Engineer: The target is chorismate mutase from Pseudomonas.

Target sequence: MHPFIPALLLSLGVSACTAASKPATPLDTLLDSVERRLALADGVALLKWDQNMPVQAVARERQILDRVAEAAADHHLEPRRATGFFADQIEASKLVQYALLNRWQLKQQAPDTPRLDLKTALRPQLDALQHQLLIDLQRFDRERPADCARALANAIVERARDPLHELALQRATGRLCEAL

Starting minibinder sequence: MTDEEIEIALVRIIEKLHRLLRILQIAAEDGDDSETLKRLIRIVRKQLEKAEKFFFQFMESINKGNSKVN

A model of the two together, with the target as the first chain:
Amino acid sequence: MHPFIPALLLSLGVSACTAASKPATPLDTLLDSVERRLALADGVALLKWDQNMPVQAVARERQILDRVAEAAADHHLEPRRATGFFADQIEASKLVQYALLNRWQLKQQAPDTPRLDLKTALRPQLDALQHQLLIDLQRFDRERPADCARALANAIVERARDPLHELALQRATGRLCEAL
Amino acid sequence: MTDEEIEIALVRIIEKLHRLLRILQIAAEDGDDSETLKRLIRIVRKQLEKAEKFFFQFMESINKGNSKVN
């Protein structure tokens, strides 16, 4: 009489659910461009640090918004939609600049990184991103998700690296989900 | 509080107001059509505007004390 010894088979089904790469949504494309513009705030802050310049540039900010309003029709955007969104980009960039300048003041030192030239590097990149942001905003508005605020909240949580970056993303999208 | 501690507190307050605004907007997307919710959204937006204005004024006041005057 041989007692049967049950072999315990642990079938560890390793469900490696490799998440299939999904195409970028219009929201993801827009937020990528928003983040690229915010990334230029570091270079702008370094120049303002070196030259002891104020963050607020009221005349230039107005010129930017006037150009955005003039360009809105070419992108099939209402001028107020385009300028409201771009005002949010400007204010988000200023939040980052103030925080960086204050941090460097407290340390009595800014990073020793290569400076980008304002006329030949920073402004051309800012101008290109202005154009791209209007393209991306128009596409987002055309293909707008039904639950815009929920989609945006989830995207910001996923993207945020730290509290300042989260605040900048929140500010940059402050009017994004308003009714059209 | 130090200037750094004040800055951190202001960033956190403004961040929380933004998160509150998103919660209210999600409630509207989920079907809340009340005038009470619409008024709360407007109130929170106004509080964000005020808090941001104070933040910029505070940060600018700190920066004025660190002039590189030769």
């Amino acid at each position: 009489m041989h007692p049967f010894i049950p072999a315990l088979l642990l079938s560890l089904g390793v469900s490696a659910c490799t998440a299939a790469s999904k195409p970028a949504t219009p929201l993801d494309t827009l937020l990528d461009s928003v983040e690229r513009r915010l990334a230029l705030a570091d270079g702008v802050a370094l120049l303002k640090w070196d030259q002891n310049m104020p963050v607020q540039a009221v005349a230039r900010e107005r010129q930017i918004l006037d150009r955005v309003a003039e360009a809105a029709a070419d992108h099939h955007l209402e001028p107020r939609r385009a300028t409201g969104f771009f005002a949010d980009q400007i204010e988000a960039s200023k939040l980052v600049q103030y925080a960086l300048l204050n941090r460097w003041q407290l340390k009595q030192q800014a990073p020793d990184t290569p400076r980008l030239d304002l006329k030949t590097a920073l402004r051309p990149q800012l101008d290109a991103l202005q154009h791209q942001l209007l393209i991306d905003l128009q596409r987002f508005d055309r293909e707008r998700p039904a639950d815009c605020a929920r989609a945006l909240a989830n995207a910001i949580v996923e993207r945020a690296r730290d509290p300042l970056h989260e605040l900048a993303l929140q500010r940059a999208t402050g009017r994004l989900c308003e009714a059209l | 509080m130090t200037d750094e501690e004040i800055e951190i507190a202001l960033v956190r307050i403004i961040e929380k107001l933004h998160r509150l605004l998103r919660i209210l907007q999600i409630a509207a997307e989920d079907g809340d059509d009340s005038e009470t919710l619409k008024r709360l959204i407007r109130i929170v937006r106004k509080q964000l505007e005020k808090a941001e204005k104070f933040f910029f004024q505070f940060m600018e006041s700190i920066n004025k004390g660190n002039s590189k005057v030769n």

Analyst: All structures and binding effects here are predicted from modelled interfaces, not measured.

Engineer: Does the R22Y design retain less affinity for the target than the starting binder?

Analyst: Yes, it is predicted to retain far less. In the binder's first helix, Arg22 rests against target Leu152 and hydrogen-bonds to the side chain and backbone of Thr173. With tyrosine, no reliable bound arrangement emerges, perhaps because a rigid ring cannot fit where a flexible chain does. The starting binder remains the parent, the design we build on.

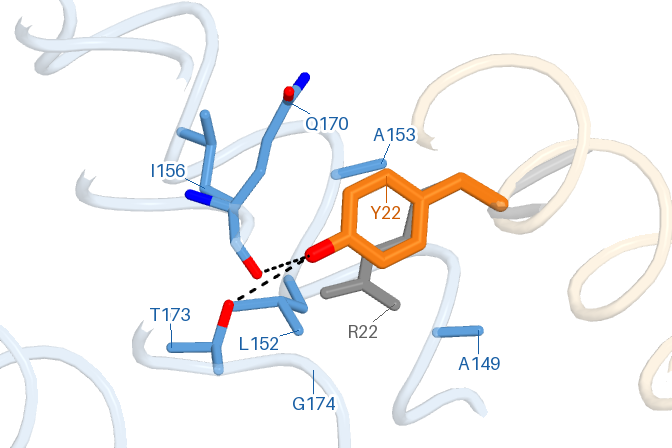
R22Y near target Leu152 and Thr173, with the old side chain gray, the new one orange and target residues blue. Here and below, any dashes link polar atoms that lie close in one sampled model; the discussion ignores those that don't recur across predictions.

Engineer: Would E4Q, R22L, N63H and K68E together make the binder better?

Analyst: Probably not; predicted binding looks about the same, so the parent stays. Leu22 exchanges arginine's contacts for packing against target Ala149 and Ala153, which suit a nonpolar side chain. Gln4 keeps the contact with target Leu106, His63 only grazes the surface, and Glu68 loses target Trp49. Gains and losses may cancel.

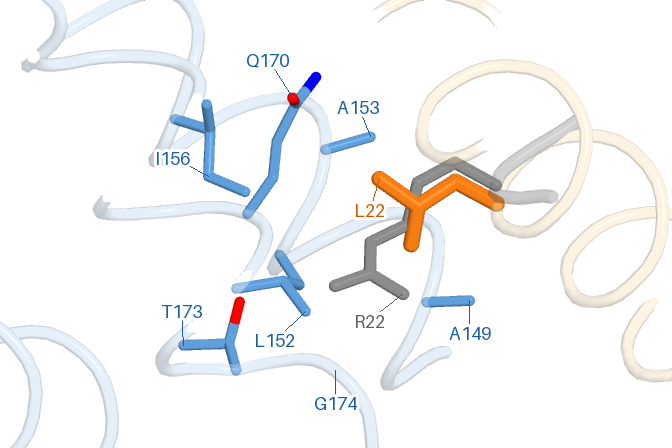
R22L beside target Ala149, Leu152, Ala153 and Thr173.

Engineer: If F55I were the only difference from the parent, would binding remain the same?

Analyst: No, it is predicted to decrease. Phe55, in the binder's second helix, lies against target Leu95, while isoleucine finds no lasting partner. The shorter, branched side chain probably cannot span the gap. Other contacts rearrange too, with binder Val11 losing target Leu167. We keep phenylalanine.

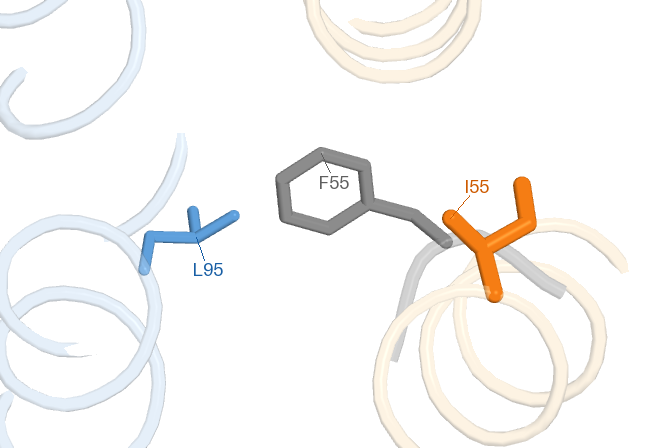
F55I beside target Leu95.

Engineer: Does the N63P design retain less affinity than the parent?

Analyst: No, its predicted affinity is about the same. Binder Asn63 only brushes the target, as does proline. Nearby, binder Asn66 and Ser67 lose their contacts with target Gln105 and Asn52. Proline tends to disrupt helices, but that may cost little this late in the second helix. The change is not kept.

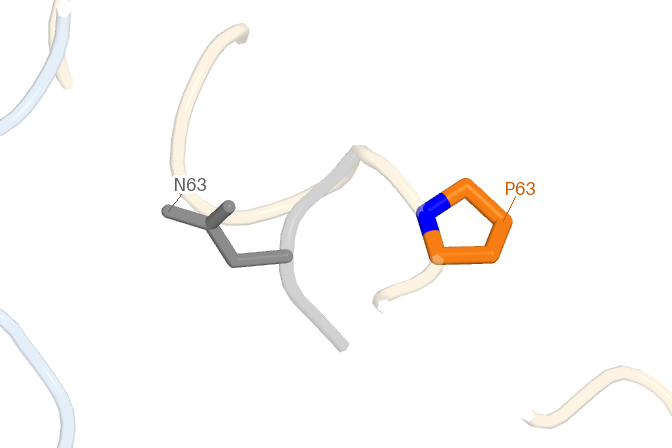
N63P, with the old binder laid onto the new pose and no target residue close enough to draw.

Engineer: Would E29Q, M59Q, E60V and K68W improve the binder?

Analyst: Probably not; it looks far worse, with no credible modelled complex. In the parent, Glu29 hydrogen-bonds to the target backbone at Cys148, Ala149 and Arg150. These begin a helix, where exposed amide groups typically welcome a negative charge. Neutral glutamine may weaken that anchor, but binder Met59's packing against target Tyr98 and Asn102 is also at stake, so no single change takes the blame. All are dropped.

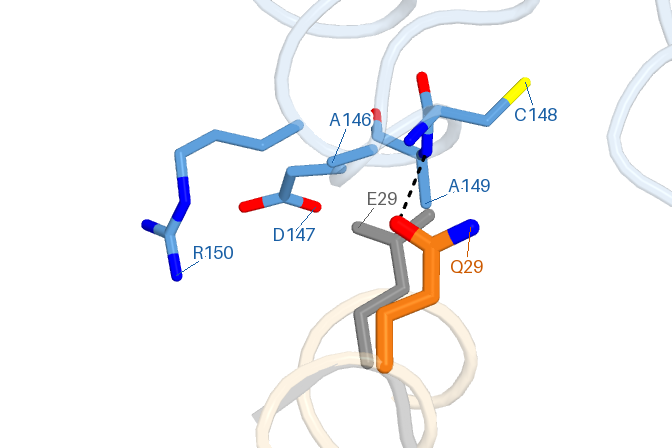
E29Q beside the target stretch from Ala146 to Arg150.

Engineer: With R12A as the only difference, would binding remain the same?

Analyst: Yes, it is expected to stay about the same. Neither arginine nor alanine at this first-helix position makes a persistent target contact, which probably explains why the long, charged side chain is dispensable. The parent is unchanged.

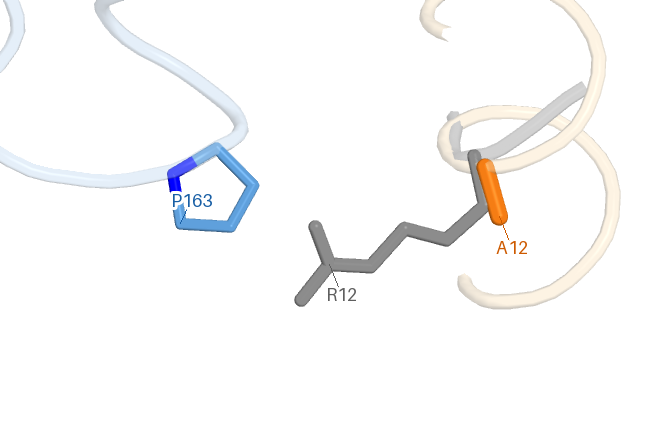
R12A near target Pro163.

Engineer: Does a design with E4Y, E29D, R45Y and K68M hold less affinity than the parent?

Analyst: Yes, far less by prediction, and its placement on the target is uncertain. Aspartate keeps binder Glu29's charge but may be too short to reach the target backbone. Replacing binder Arg45 also removes the charge that pairs with target Glu178. The effects cannot be separated, and we keep none of the changes.

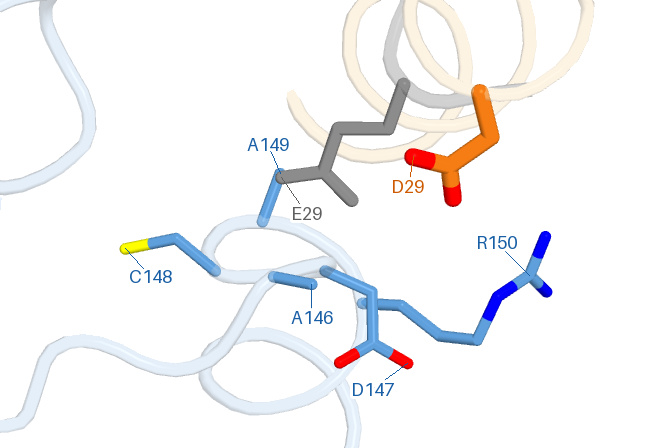
E29D near target Cys148, Ala149 and Arg150, with the variant laid onto the earlier design's pose.

Engineer: Would D3S and E60D make the binder better?

Analyst: Probably, yes; predicted binding improves. In the second helix, Glu60 only skims target Gln56 and Tyr98, whereas Asp60 packs against Tyr98 and hydrogen-bonds to it. The shorter chain may hold its carboxylate in place more readily. In the first helix, Ser3 lightly touches target Asn102 and Leu106, where aspartate has no stable contact. Either change could contribute, and both enter the new parent.

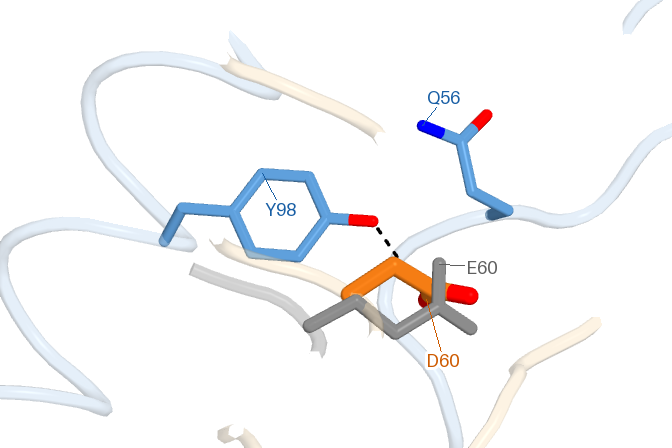
E60D beside target Gln56 and Tyr98.

Engineer: If E15V were the only difference from that parent, would binding remain the same?

Analyst: No, it is predicted to increase greatly. Glu15, in the binder's first helix, puts a negative charge close to target Glu166. Valine instead packs against Glu166 and Leu167, and neighbouring binder Val11 gains contacts with target Pro163 and Leu164. The likely benefit is relief of repulsion together with a better fit to a largely nonpolar patch. Val15 is carried forward.

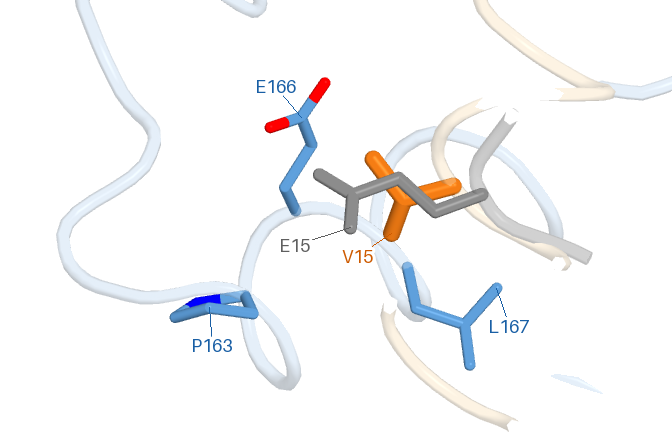
E15V beside target Pro163, Glu166 and Leu167.

Engineer: Does a design with E7L, R22L, D60E and V69N retain less affinity than this parent?

Analyst: No, computed affinity is about the same. Leu7 touches target Asn102 but gives up glutamate's hydrogen bond there and its salt bridge to Arg103. Leu22 again finds the target alanines, and Asn69 loses target Asn52. Glu60 keeps the hydrogen bond to target Tyr98 here, so that bond does not strictly require aspartate. The parent stays.

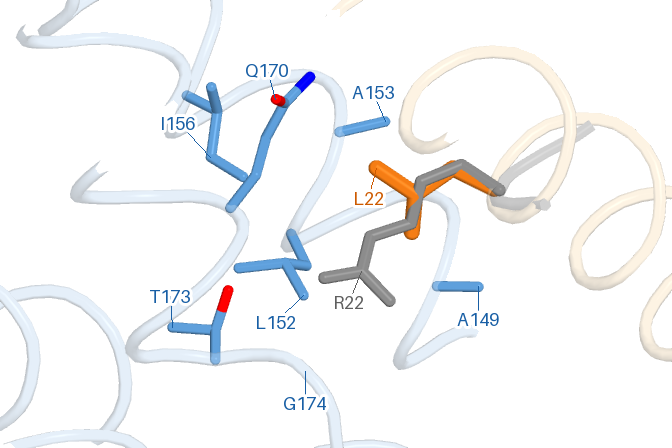
R22L near target Ala149, Ala153, Gln170 and Thr173.

Engineer: Would F55E make the binder better?

Analyst: Probably not; the prediction looks worse. Glutamate loses the contact with target Leu95, the binder shifts, and its Glu7 loses the salt bridge to target Arg103. A charge is a poor partner for leucine, but since nonpolar isoleucine also falls short, the ring's reach and shape probably matter too. Phe55 stays.

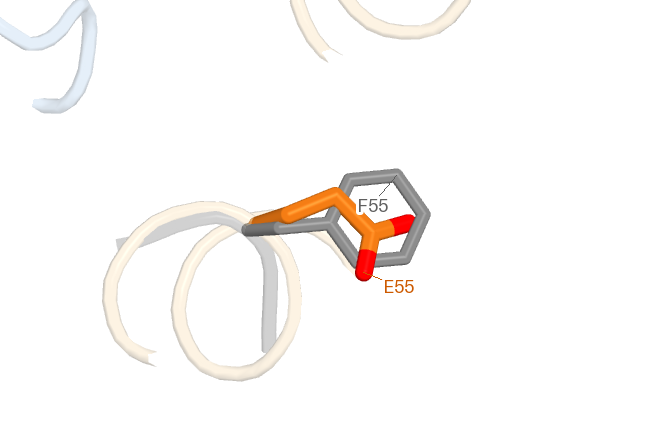
F55E, with the old binder laid onto the new pose and no target residue within drawing range.

Engineer: With V15W, E29W, E52M and V69S, would binding remain the same?

Analyst: No, it is predicted to fall sharply, with no dependable bound structure. Tryptophan may crowd the patch that binder Val15 occupies, and it cannot reproduce Glu29's backbone bonds. Methionine also cannot form binder Glu52's salt bridge with target Arg171. Any of these could matter, and the set is discarded.

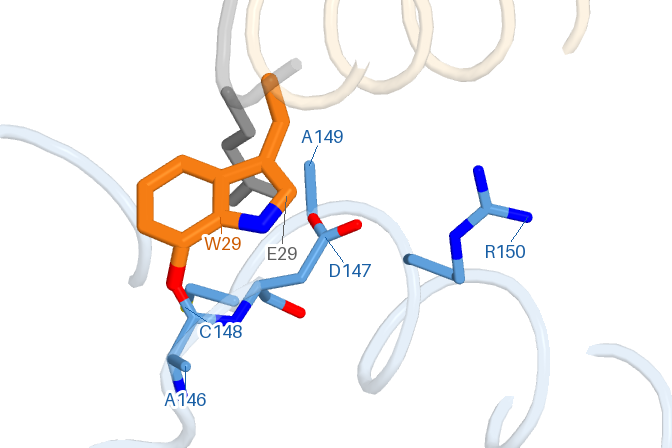
E29W beside target Asp147, Cys148, Ala149 and Arg150.

Engineer: Does the design with S3N, V11L, D60I and N66D retain less affinity?

Analyst: Yes, it is predicted to retain less. The parent's Ser3 and Asp60 hydrogen-bond to target Asn102 and Tyr98, and their replacements lose those bonds. Leu11 keeps target Leu167 but loses Pro163 and Leu164, despite being larger than valine. Asp66 gains hydrogen bonds to target Tyr98 and the Val55 backbone, and Ile60 meets target Gln56, apparently without making up the difference. We keep the parent.

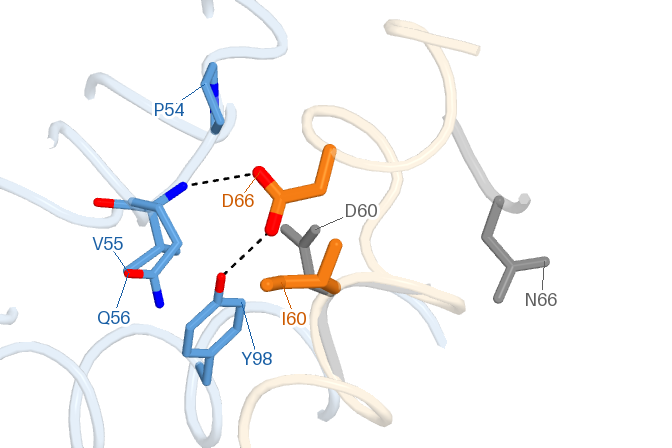
N66D and D60I near target Pro54, Val55, Gln56 and Tyr98, with the old binder laid onto the new pose.

Engineer: Would E4W, I26V, R45I and V69T improve the binder?

Analyst: Probably not; it looks far worse, with no convincing predicted placement. In the parent, Glu4 lies against target Leu106, Ile26 against Ala149 and Arg150, and Val69 against Asn52, while Arg45 hardly reaches Glu178. Added bulk at position 4 or reduced packing at 26 might hurt, but the contacts do not settle the cause. None is kept.

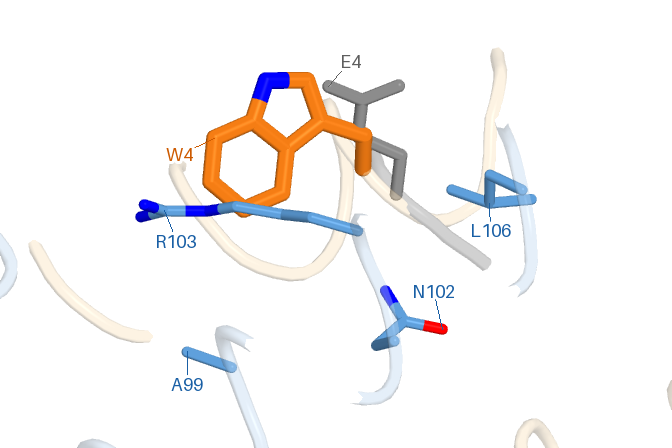
E4W near target Ala99, Asn102, Arg103 and Leu106.

Engineer: If R22L alone distinguished a design from the parent, would binding remain the same?

Analyst: Yes, modelled binding stays about level. Leucine gives up target Leu152 and the hydrogen bonds to Thr173, and settles against Ala149 and Ala153. With the change isolated, nonpolar packing looks like a fair substitute for arginine's bonds. The tyrosine result therefore probably reflects shape or bulk more than lost charge. Arg22 remains in the parent.

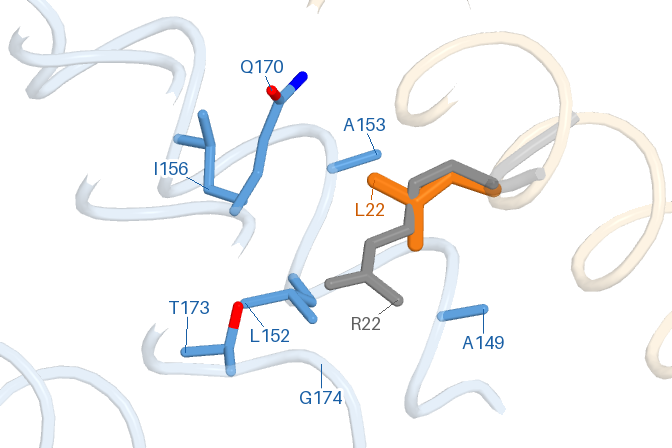
R22L among target Ala149, Leu152, Ala153 and Thr173.

Engineer: Does the R12Q design hold less affinity than the parent?

Analyst: No, it is expected to hold about the same. Binder Arg12 only grazes target Pro163, and glutamine has no consistent contact. As with alanine, this suggests a position outside the working interface. The change is not adopted.

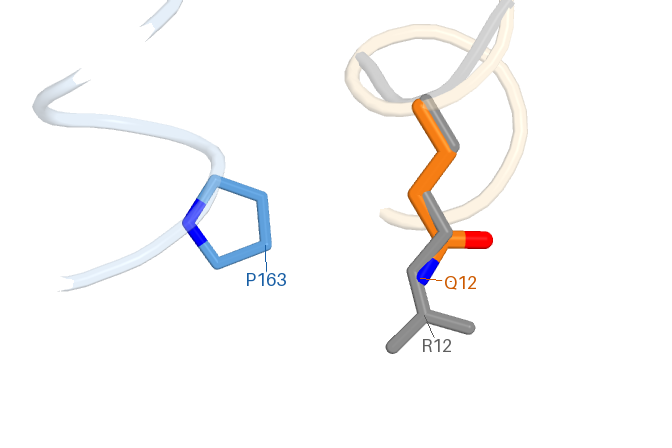
R12Q near target Pro163.

Engineer: Would K68Y make the binder better?

Analyst: Probably not; predicted binding looks unchanged. Lys68, near the end of the binder's second helix, leans on target Trp49, and tyrosine does not maintain that contact. The lysine contact seems to contribute little, and an aromatic ring here gains nothing in its place. The parent stays.

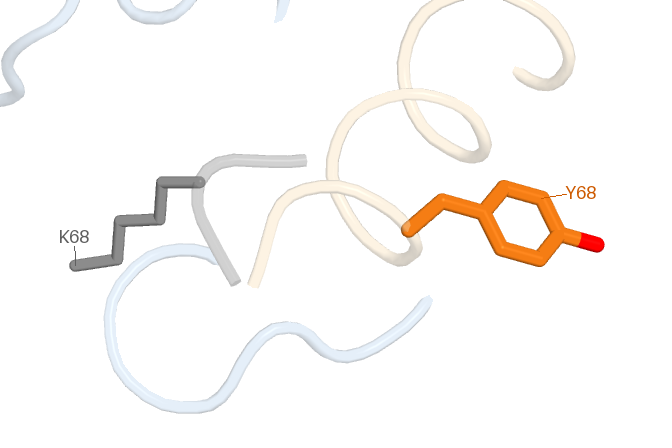
K68Y, with the old binder laid onto the new pose and no target residue near enough to show.

Engineer: With R45K, N63W, N66Y and S67L, would binding remain the same?

Analyst: No, it is predicted to increase. Where binder Asn63 only skims the surface, Trp63 packs against target Trp49 and Leu101 and hydrogen-bonds to the Met53 backbone. Tyr66 adds contact with target Trp49 and still touches Gln105, though the hydrogen bond there is lost. Leu67 trades a hydrogen bond to target Asn52 for packing, and Lys45 has no stable contact. The aromatic cluster is a plausible source of the gain, but no change is isolated. All four are carried forward.

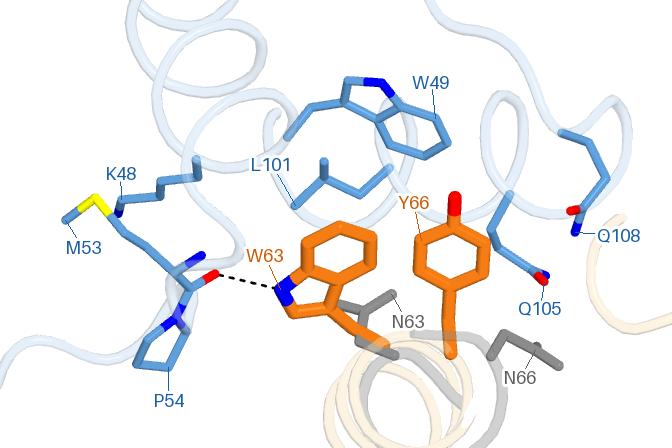
N63W and N66Y near target Trp49, Met53, Leu101 and Gln105.

Engineer: Which design is best overall?

Analyst: The one combining D3S, E15V, R45K, E60D, N63W, N66Y and S67L. It is predicted to bind far better than the start, with a confidently modelled interface.

Final sequence: MTSEEIEIALVRIIVKLHRLLRILQIAAEDGDDSETLKRLIRIVKKQLEKAEKFFFQFMDSIWKGYLKVN

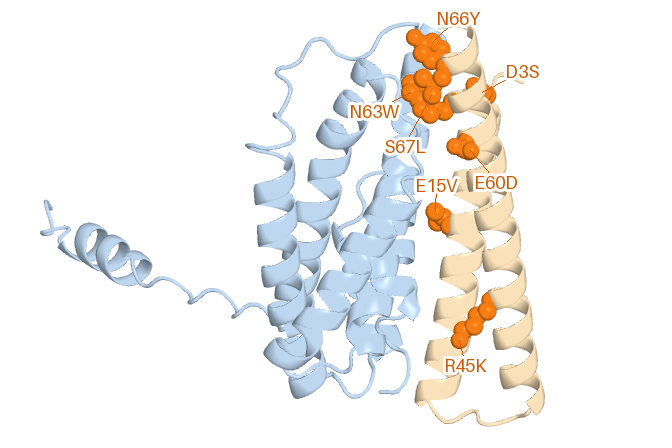
The whole final complex, with the target pale blue, the binder pale orange and side chains that differ from the start as orange spheres.

Engineer: What does this target want from a binder?

Analyst: Along the first helix, the predictions favor compact nonpolar residues, Val11, Ile14 and Val15, around target Leu167. Replacing the acid at position 15, beside target Glu166, gives the clearest single gain. Position 22 accepts arginine or leucine. Glu29 appears worth preserving against the target backbone at Cys148 to Arg150, although it is only ever changed alongside other residues.

Along the second helix, they favor Phe55 against target Leu95, an acidic hydrogen-bond acceptor at 60 for target Tyr98, and probably aromatic residues at 63 and 66 around target Trp49. Binder positions 12 and 68 seem to matter little. The predictions argue against a negative charge at 15, tyrosine at 22, and exchanging the ring at 55 for a shorter or charged side chain.